The starting design was a 121-residue nanobody modelled against a SiaC family regulatory phosphoprotein domain-containing protein from Crocinitomicaceae. All structures and rankings were computed, and no experiment supports them.

Target sequence: MQRLKIDPTASSFFVDLNADTGIFNFQGESRPENAPSFFEPIIAWLITYRNTIEKDKDSHHLKVIFKLDYFNSTSTKYIVDIAKLLKSIDDLPNVNLATEWFYKSIDEDIRDSGNELIDWTGLKIKLIPYD

Starting nanobody: QVQLQESGGGLVQAGGSLRLSCAASGRTSGIYLMGWFRQAPGKEREFVAAIFLSGGGANYADSVKGRFTISRDNAKNTVYLQMNSLKPEDTAVYYCAAFLFPLSSPPEIYWGQGTQVTVSS

In silico complex, binder last:
Amino acid sequence: MQRLKIDPTASSFFVDLNADTGIFNFQGESRPENAPSFFEPIIAWLITYRNTIEKDKDSHHLKVIFKLDYFNSTSTKYIVDIAKLLKSIDDLPNVNLATEWFYKSIDEDIRDSGNELIDWTGLKIKLIPYD
Amino acid sequence: QVQLQESGGGLVQAGGSLRLSCAASGRTSGIYLMGWFRQAPGKEREFVAAIFLSGGGANYADSVKGRFTISRDNAKNTVYLQMNSLKPEDTAVYYCAAFLFPLSSPPEIYWGQGTQVTVSS
Repeated sequence: MQRLKIDPTASSFFVDLNADTGIFNFQGESRPENAPSFFEPIIAWLITYRNTIEKDKDSHHLKVIFKLDYFNSTSTKYIVDIAKLLKSIDDLPNVNLATEWFYKSIDEDIRDSGNELIDWTGLKIKLIPYD
Repeated sequence: QVQLQESGGGLVQAGGSLRLSCAASGRTSGIYLMGWFRQAPGKEREFVAAIFLSGGGANYADSVKGRFTISRDNAKNTVYLQMNSLKPEDTAVYYCAAFLFPLSSPPEIYWGQGTQVTVSS
């Protein structure tokens, strides 16, 4: 499946979704003027990925990395949808998925958002502070 | 800085086997994934196999599943690629890659110089 790579801007995340290595990476800030235009391709890619590996007999090992500095409320809705998709992927019997949520030690808002994602979606997330 | 040294390439007949090694040296403590990519003449570099260092398992390209096995020796910072049932289409330069995730930087990928694998029919 073709890799999805989106370069960061001042208002949108770096995104790197690599089905070969199993690394899904989200980093930076998100306040896009057109949130559907930014997020819908990401969601579509994840849906296609889930459908592809659901039919596959082989095991898939995934690591999802969130290192988000800021995101607005509109982005939060899409991040929740992404986390729900990741949960549905992790529920597949042939998938081993680990999600890591990096936050600056002083940023309690980003830490709390990670905990809320766990509560809202059931996705297992390891919260990792950094300085 | 991470340095990667591949070894084990060579010429082999179809149906044969080879074992590649890749030793990592330098600042290896941040490596979370190591793997192999290959590039045939006139083609783009393609994924072959990768293994997570902390219990995440291994992933393989569809073209090598069941024939190739990646393994690791964390004490030596070394990964191995056992290649069985080799085919002429496996002919390529095989590159080792190490994926780092420094906490304050974007993920970094370090590449070896490559080792030639040639499978004759």

The nanobody lay across the target's strands and adjoining loops (numbering is sequential along each chain). In CDR1, Tyr32 rested on target Lys63, and Leu33 on Thr21 and Ile23. In CDR2, Phe52 covered target Ile23, His61 and Lys63, while the Gly56 backbone hydrogen-bonded to His61, and Asn59 to the backbones of Thr21 and His61. CDR3 reached target Thr21, Ile65, Lys67, Phe102 and Tyr130. From the framework, Phe47 met target Asp20 and Thr21, and Lys65 paired with Asp58. This design was the first baseline, and each variant was made from and compared with the baseline then current.

The first variant changed Tyr32 to Trp, Leu33 to Ser and Ala58 to Leu, and it ranked far lower. Tyr32 and Leu33 had lain against target Lys63 and the Thr21/Ile23 patch, with Ala58 grazing His61. The model could no longer place the nanobody reliably, and the responsible edit could not be identified.

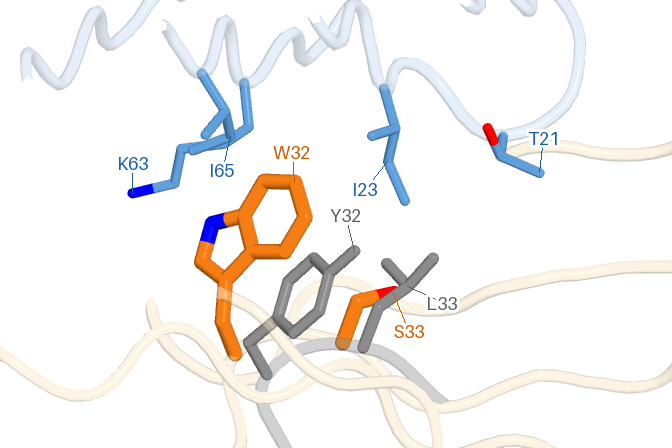
Tyr32 to Trp and Leu33 to Ser near target Thr21, Ile23, Lys63 and Ile65, with old side chains gray, new ones orange and target residues blue. These views use one predicted model apiece and draw its polar contacts as dashes; the description keeps to bonds found in a majority of the models.

Ser54 to Asp, in CDR2, gave a far better predicted binder. The serine had made no lasting contact, whereas the aspartate formed a salt bridge with target Lys63. That attraction apparently outweighed repulsion from the nearby target Glu100. This variant became the baseline.

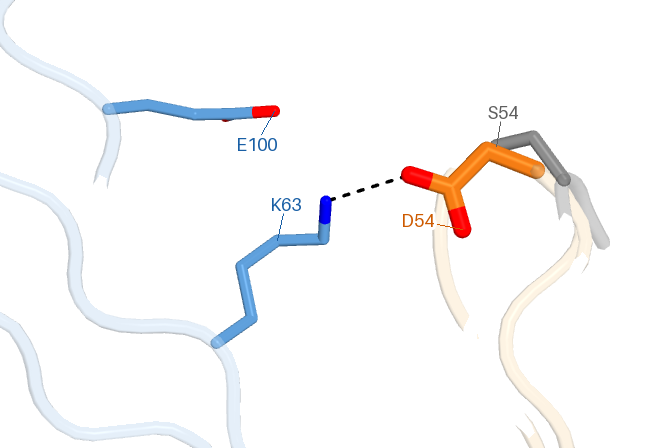
Ser54 to Asp with target Lys63 and Glu100.

Gly57 to Met with Phe101 to Trp ranked far lower. Met57 lay against target His61, which the glycine had only brushed, and Trp101 extended its contact from Ile65 to Lys67 and Phe102. However, Tyr32 left target Lys63, and His61 lost both its hydrogen bond from Gly56 and its packing against Asn59. The added bulk may have displaced existing contacts.

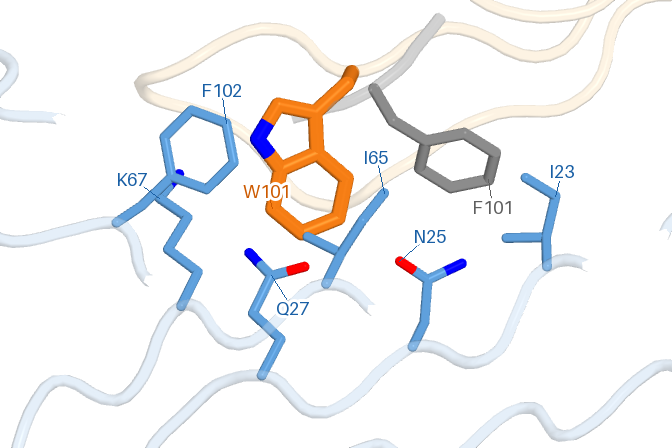
Phe101 to Trp with target Ile65, Lys67 and Phe102.

Changing Gly56 to Gln, Gly57 to Leu and Asn59 to Gln made binding far less likely, by the model. No dependable pose emerged. All three positions had bordered target His61, and Asn59 had also bonded to the Thr21 backbone, so longer side chains plausibly disrupted a closely fitted stretch of CDR2.

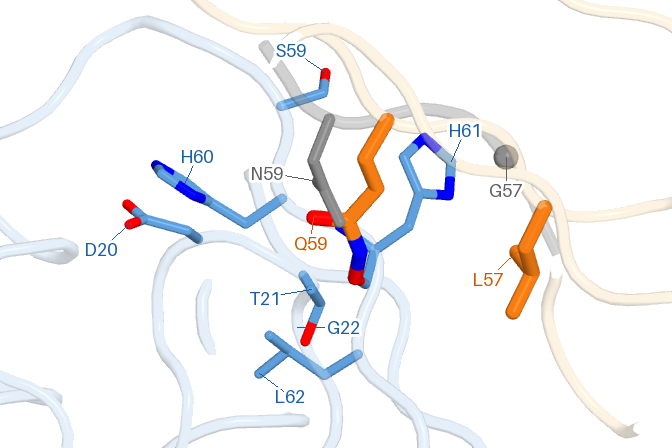
Asn59 to Gln and Gly57 to Leu near target Thr21, His60 and His61.

Phe52 to Trp alone produced a far poorer predicted binder. The phenyl ring had sat on target Ile23, His61 and Lys63, and with tryptophan the complex had no well-defined arrangement. The larger indole probably did not fit this space.

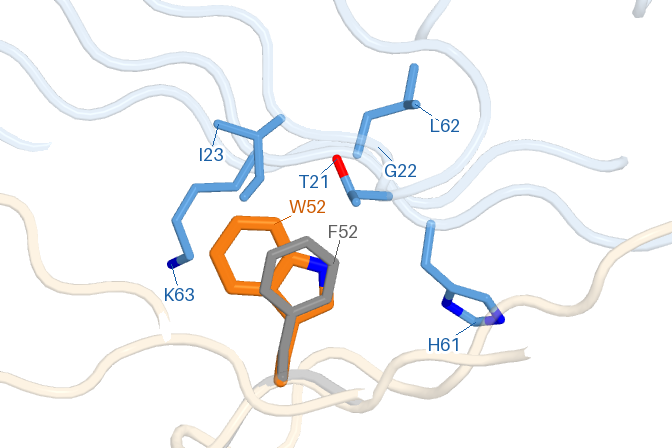
Phe52 to Trp, laid onto the baseline pose, with target Ile23, His61 and Lys63.

Phe99 to Tyr and Pro107 to Gly, both in CDR3, left the ranking about level. Tyr99 kept the contact with target Ile23 and added Thr21. Gly107 gave up the proline's packing on target Phe14 and only skimmed Asn25, while binder Pro102 settled against Gln27. Gains and losses may have cancelled, and the edits were not kept.

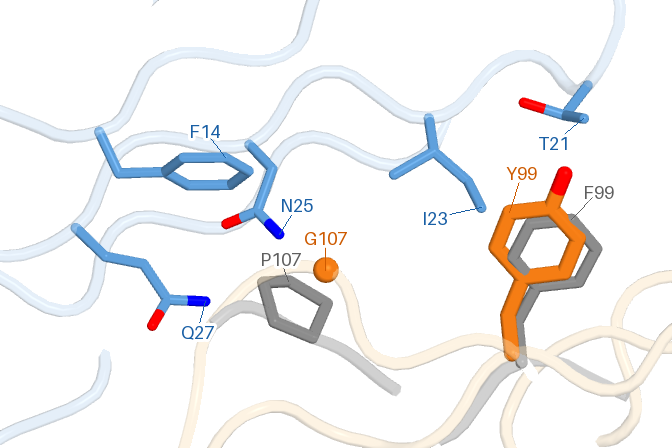
Phe99 to Tyr and Pro107 to Gly with target Phe14, Thr21, Ile23 and Asn25.

A variant combining Leu33 to Phe with Pro102 to Arg fell far below the baseline. Phe33 covered target Thr21 and Ile23 as leucine had, and Arg102 lost the proline's faint contact with Ile65 and Lys67. These small differences did not explain the drop, although a rigid ring at 33 or a positive charge near target Lys67 could have been unfavorable.

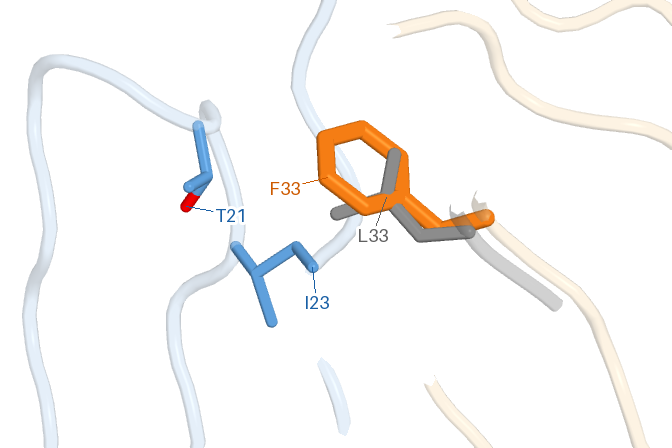
Leu33 to Phe with target Thr21 and Ile23.

With Leu33 to Gly and Phe101 to Ile, predicted binding was essentially unchanged. Gly33 no longer reached target Thr21 or Ile23, and Ile101 leaned on Phe102 in place of Ile65. The leucine's packing thus appeared dispensable, at least in this combination. The baseline was retained.

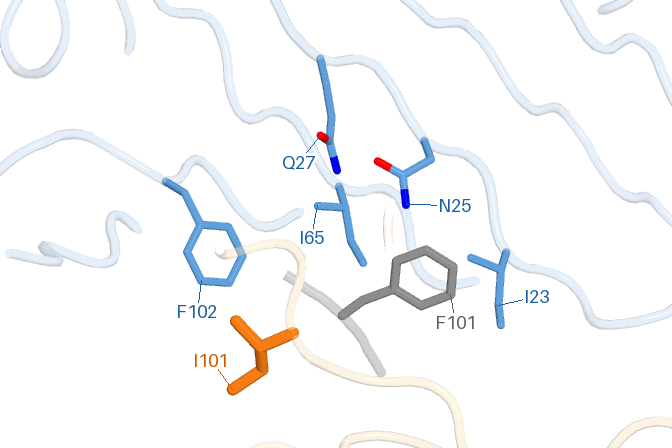
Phe101 to Ile with target Ile65 and Phe102.

Leu33 to Met also ranked about the same and was not adopted. Methionine lay on target Thr21 and Ile23 just as leucine did, consistent with one flexible nonpolar side chain standing in for another.

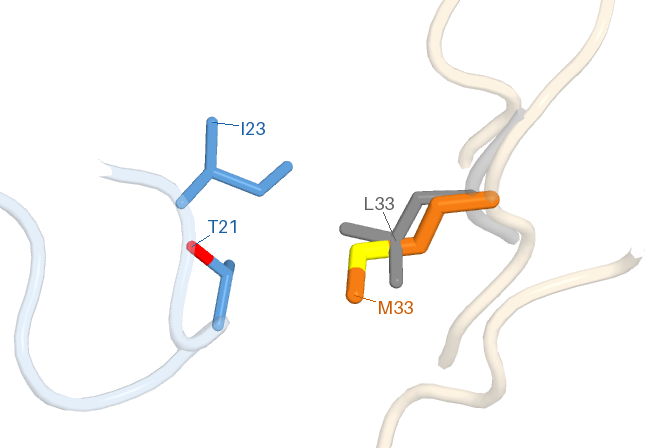
Leu33 to Met with target Thr21 and Ile23.

Gly57 to Leu, made alone, was far less likely to bind, by the model. Leucine pressed against target His61 and Asn96, but the Gly56 hydrogen bond to His61 disappeared, as did the contacts of Tyr32 with Lys63 and Phe99 with Ile23. Losses in all three CDRs suggested that the side chain had shifted the whole nanobody.

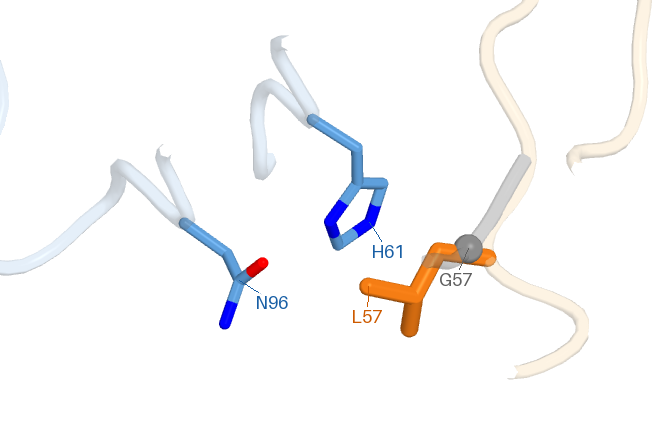
Gly57 to Leu with target His61 and Asn96.

Gly57 to Ser likewise ranked far lower. Serine touched and hydrogen-bonded to target His61, and Leu103 gained contact with target Phe102, yet Tyr32 again left Lys63 and the Gly56 bond broke. Since even a small side chain was costly, position 57 may require a backbone shape or close approach that only glycine allows.

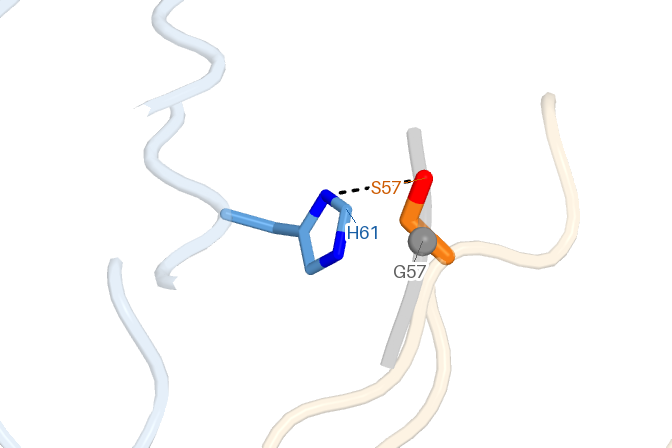
Gly57 to Ser with target His61.

Pairing Phe52 to Trp with Asn59 to Ser gave a far poorer predicted binder. Both original residues had contacted target His61, and the variant found no reliable position on the target. Shortening residue 59 did not rescue the tryptophan, which alone had already had this effect.

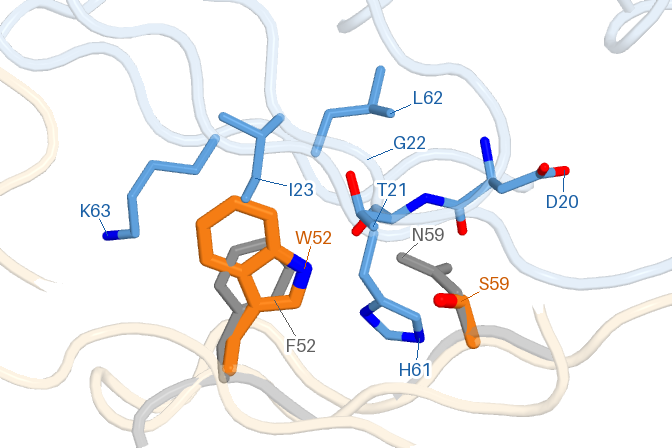
Phe52 to Trp and Asn59 to Ser, laid onto the baseline pose, with target Thr21, Ile23, His61 and Lys63.

Phe52 to Asn together with Gly56 to Asn ranked far lower, again with an uncertain pose. A small polar amide probably could not replace the ring across target Ile23, His61 and Lys63. A side chain at 56, whose backbone had bonded to His61, may also have contributed.

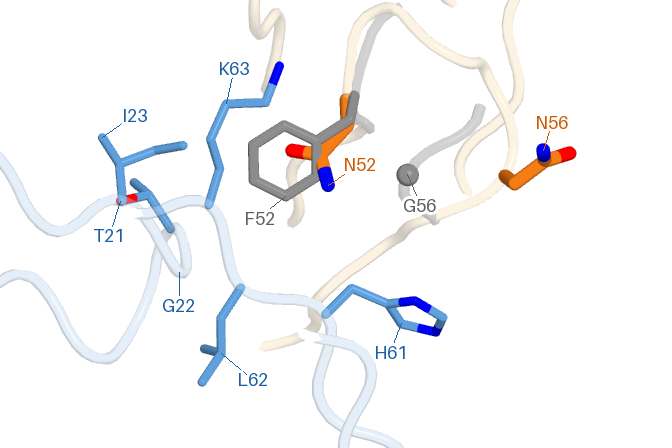
Phe52 to Asn and Gly56 to Asn with target Ile23, His61 and Lys63.

Leu33 to Gln with Gly55 to Thr ranked higher. Gln33 stayed against target Ile23 and hydrogen-bonded to the Thr21 backbone, which leucine's side chain could not do. Position 55 had no stable contact before or after. Binder Lys65 gained a salt bridge with target Asp56, while the Gly56 bond to His61 was lost, indicating that this bond was not essential. The glutamine offered the more direct explanation, but neither edit was tested alone. Both entered the baseline.

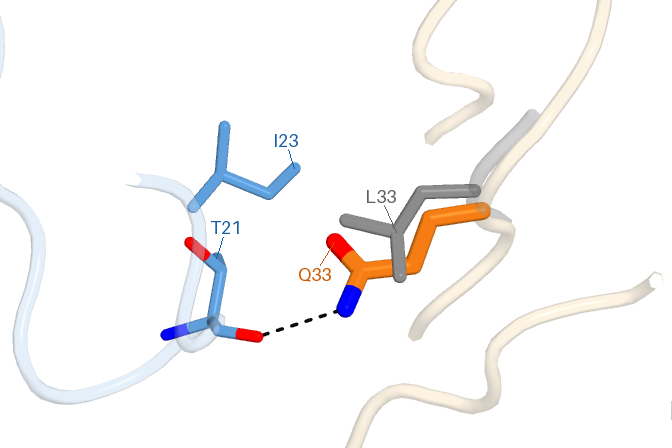
Leu33 to Gln with target Thr21 and Ile23.

Ala58 to Asp made little difference to the ranking and was not carried forward. Like alanine, the aspartate only grazed target His61, so its charge apparently found no partner. A new contact between binder Leu103 and target Tyr130 brought no evident benefit.

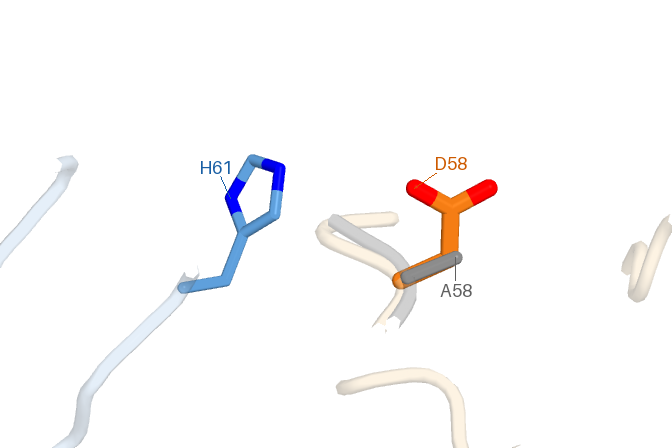
Ala58 to Asp with target His61.

The CDR3 edits Leu103 to Val, Ser104 to His and Pro107 to Gln yielded a comparable predicted binder. Val103 preserved the backbone hydrogen bond to target Lys67, and His104 lost the serine's marginal contact with Gln27 and Lys67. Gln107 traded packing on target Phe14 for a hydrogen bond to Asp16, and the Pro106 backbone bonded to Asn25 and Gln27. The extra polar contacts may only have offset the lost packing and displaced water. The baseline stood.

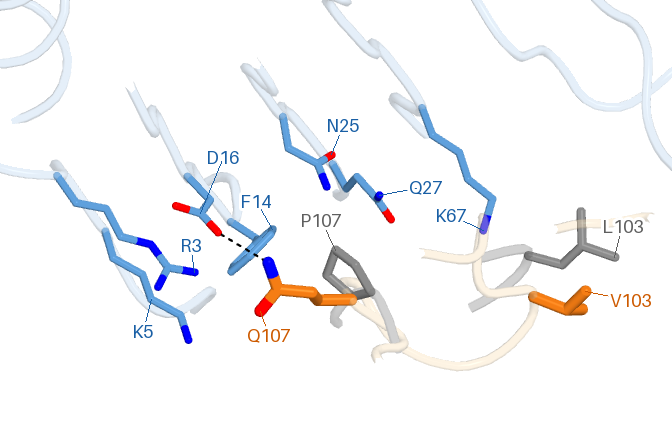
Pro107 to Gln and Leu103 to Val with target Phe14, Asp16 and Lys67.

Gly57 to Thr ranked far lower. Threonine lay against target His61, while Asn59 lost its packing there and binder Lys65 lost its salt bridge with target Asp56. New CDR3 contacts, from the Pro102 backbone to target Lys67 and from Pro107 to Gln27, did not compensate. The result again pointed to a need for glycine.

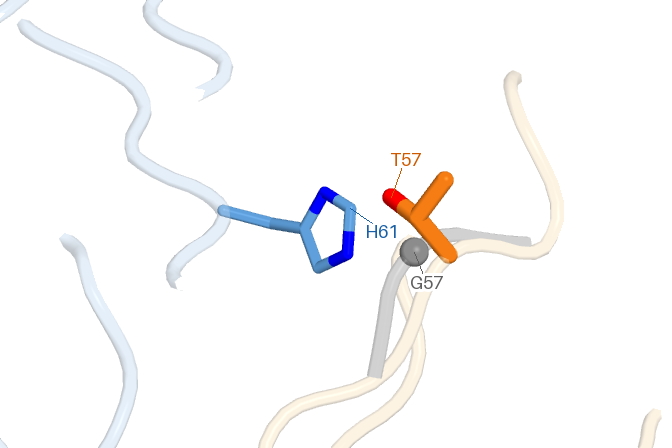
Gly57 to Thr with target His61.

Phe99 to Tyr, Leu100 to Val and Pro102 to Leu together made binding more likely, by the model. Phe99 had only brushed target Thr21 and Ile23 in this baseline, whereas Tyr99 rested on Ile23 and hydrogen-bonded to Asn25. Neither Val100 nor Leu102 held a target contact, but Leu103 gained one with Tyr130. Tyr99 had brought no gain when paired with Gly107, so its benefit may have depended on the surrounding loop. All three edits were kept.

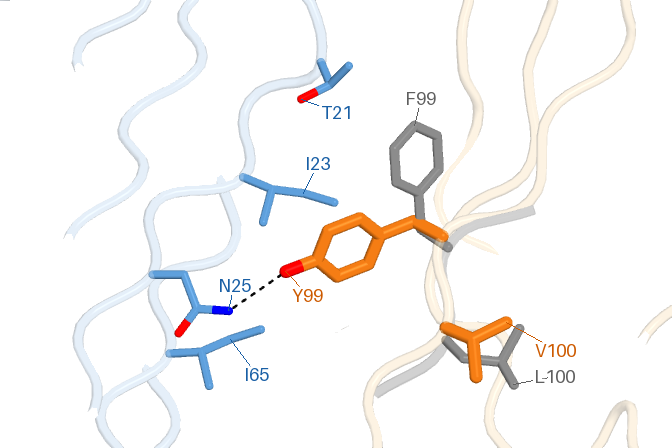
Phe99 to Tyr and Leu100 to Val with target Thr21, Ile23, Asn25 and Ile65.

This last variant was the best overall. It carried Gln33, Asp54, Thr55, Tyr99, Val100 and Leu102, ranked far above the starting design and had a confidently predicted interface.

Final nanobody: QVQLQESGGGLVQAGGSLRLSCAASGRTSGIYQMGWFRQAPGKEREFVAAIFLDTGGANYADSVKGRFTISRDNAKNTVYLQMNSLKPEDTAVYYCAAYVFLLSSPPEIYWGQGTQVTVSS

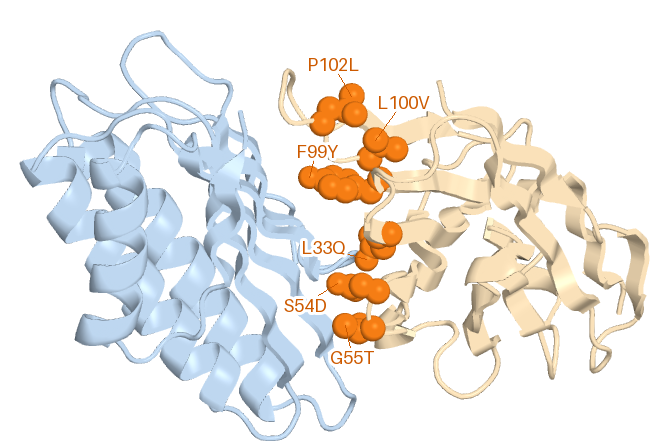
The final complex, with the target pale blue, the binder pale orange and side chains that differ from the start as orange spheres.

Overall, the predictions favored a binder that covered target Ile23, His61 and Lys63 with Phe52 and placed an acidic side chain at 54 beside Lys63, the only edit to give a large gain alone. They also favored side chains that combined packing with a hydrogen bond: Gln33 at target Ile23 and Thr21, and Tyr99 at Ile23 and Asn25, although each arrived with other edits. In the final model, Tyr32 lay over target Lys63, Ile65 and Glu100, and Asn59 bonded to the Thr21 and His61 backbones. Nonpolar Phe101 and Leu103 covered the region around target Lys67 and Phe102, while framework Phe47 and Lys65 met the loops carrying Asp20, Asp56 and Asp58. Positions 33, 58, 101, 103 and 107 tolerated some substitutions. The changes to avoid, by the model, were any replacement of Gly57, tryptophan at 52 and, less certainly, a small polar residue at 52 or an added side chain at 56.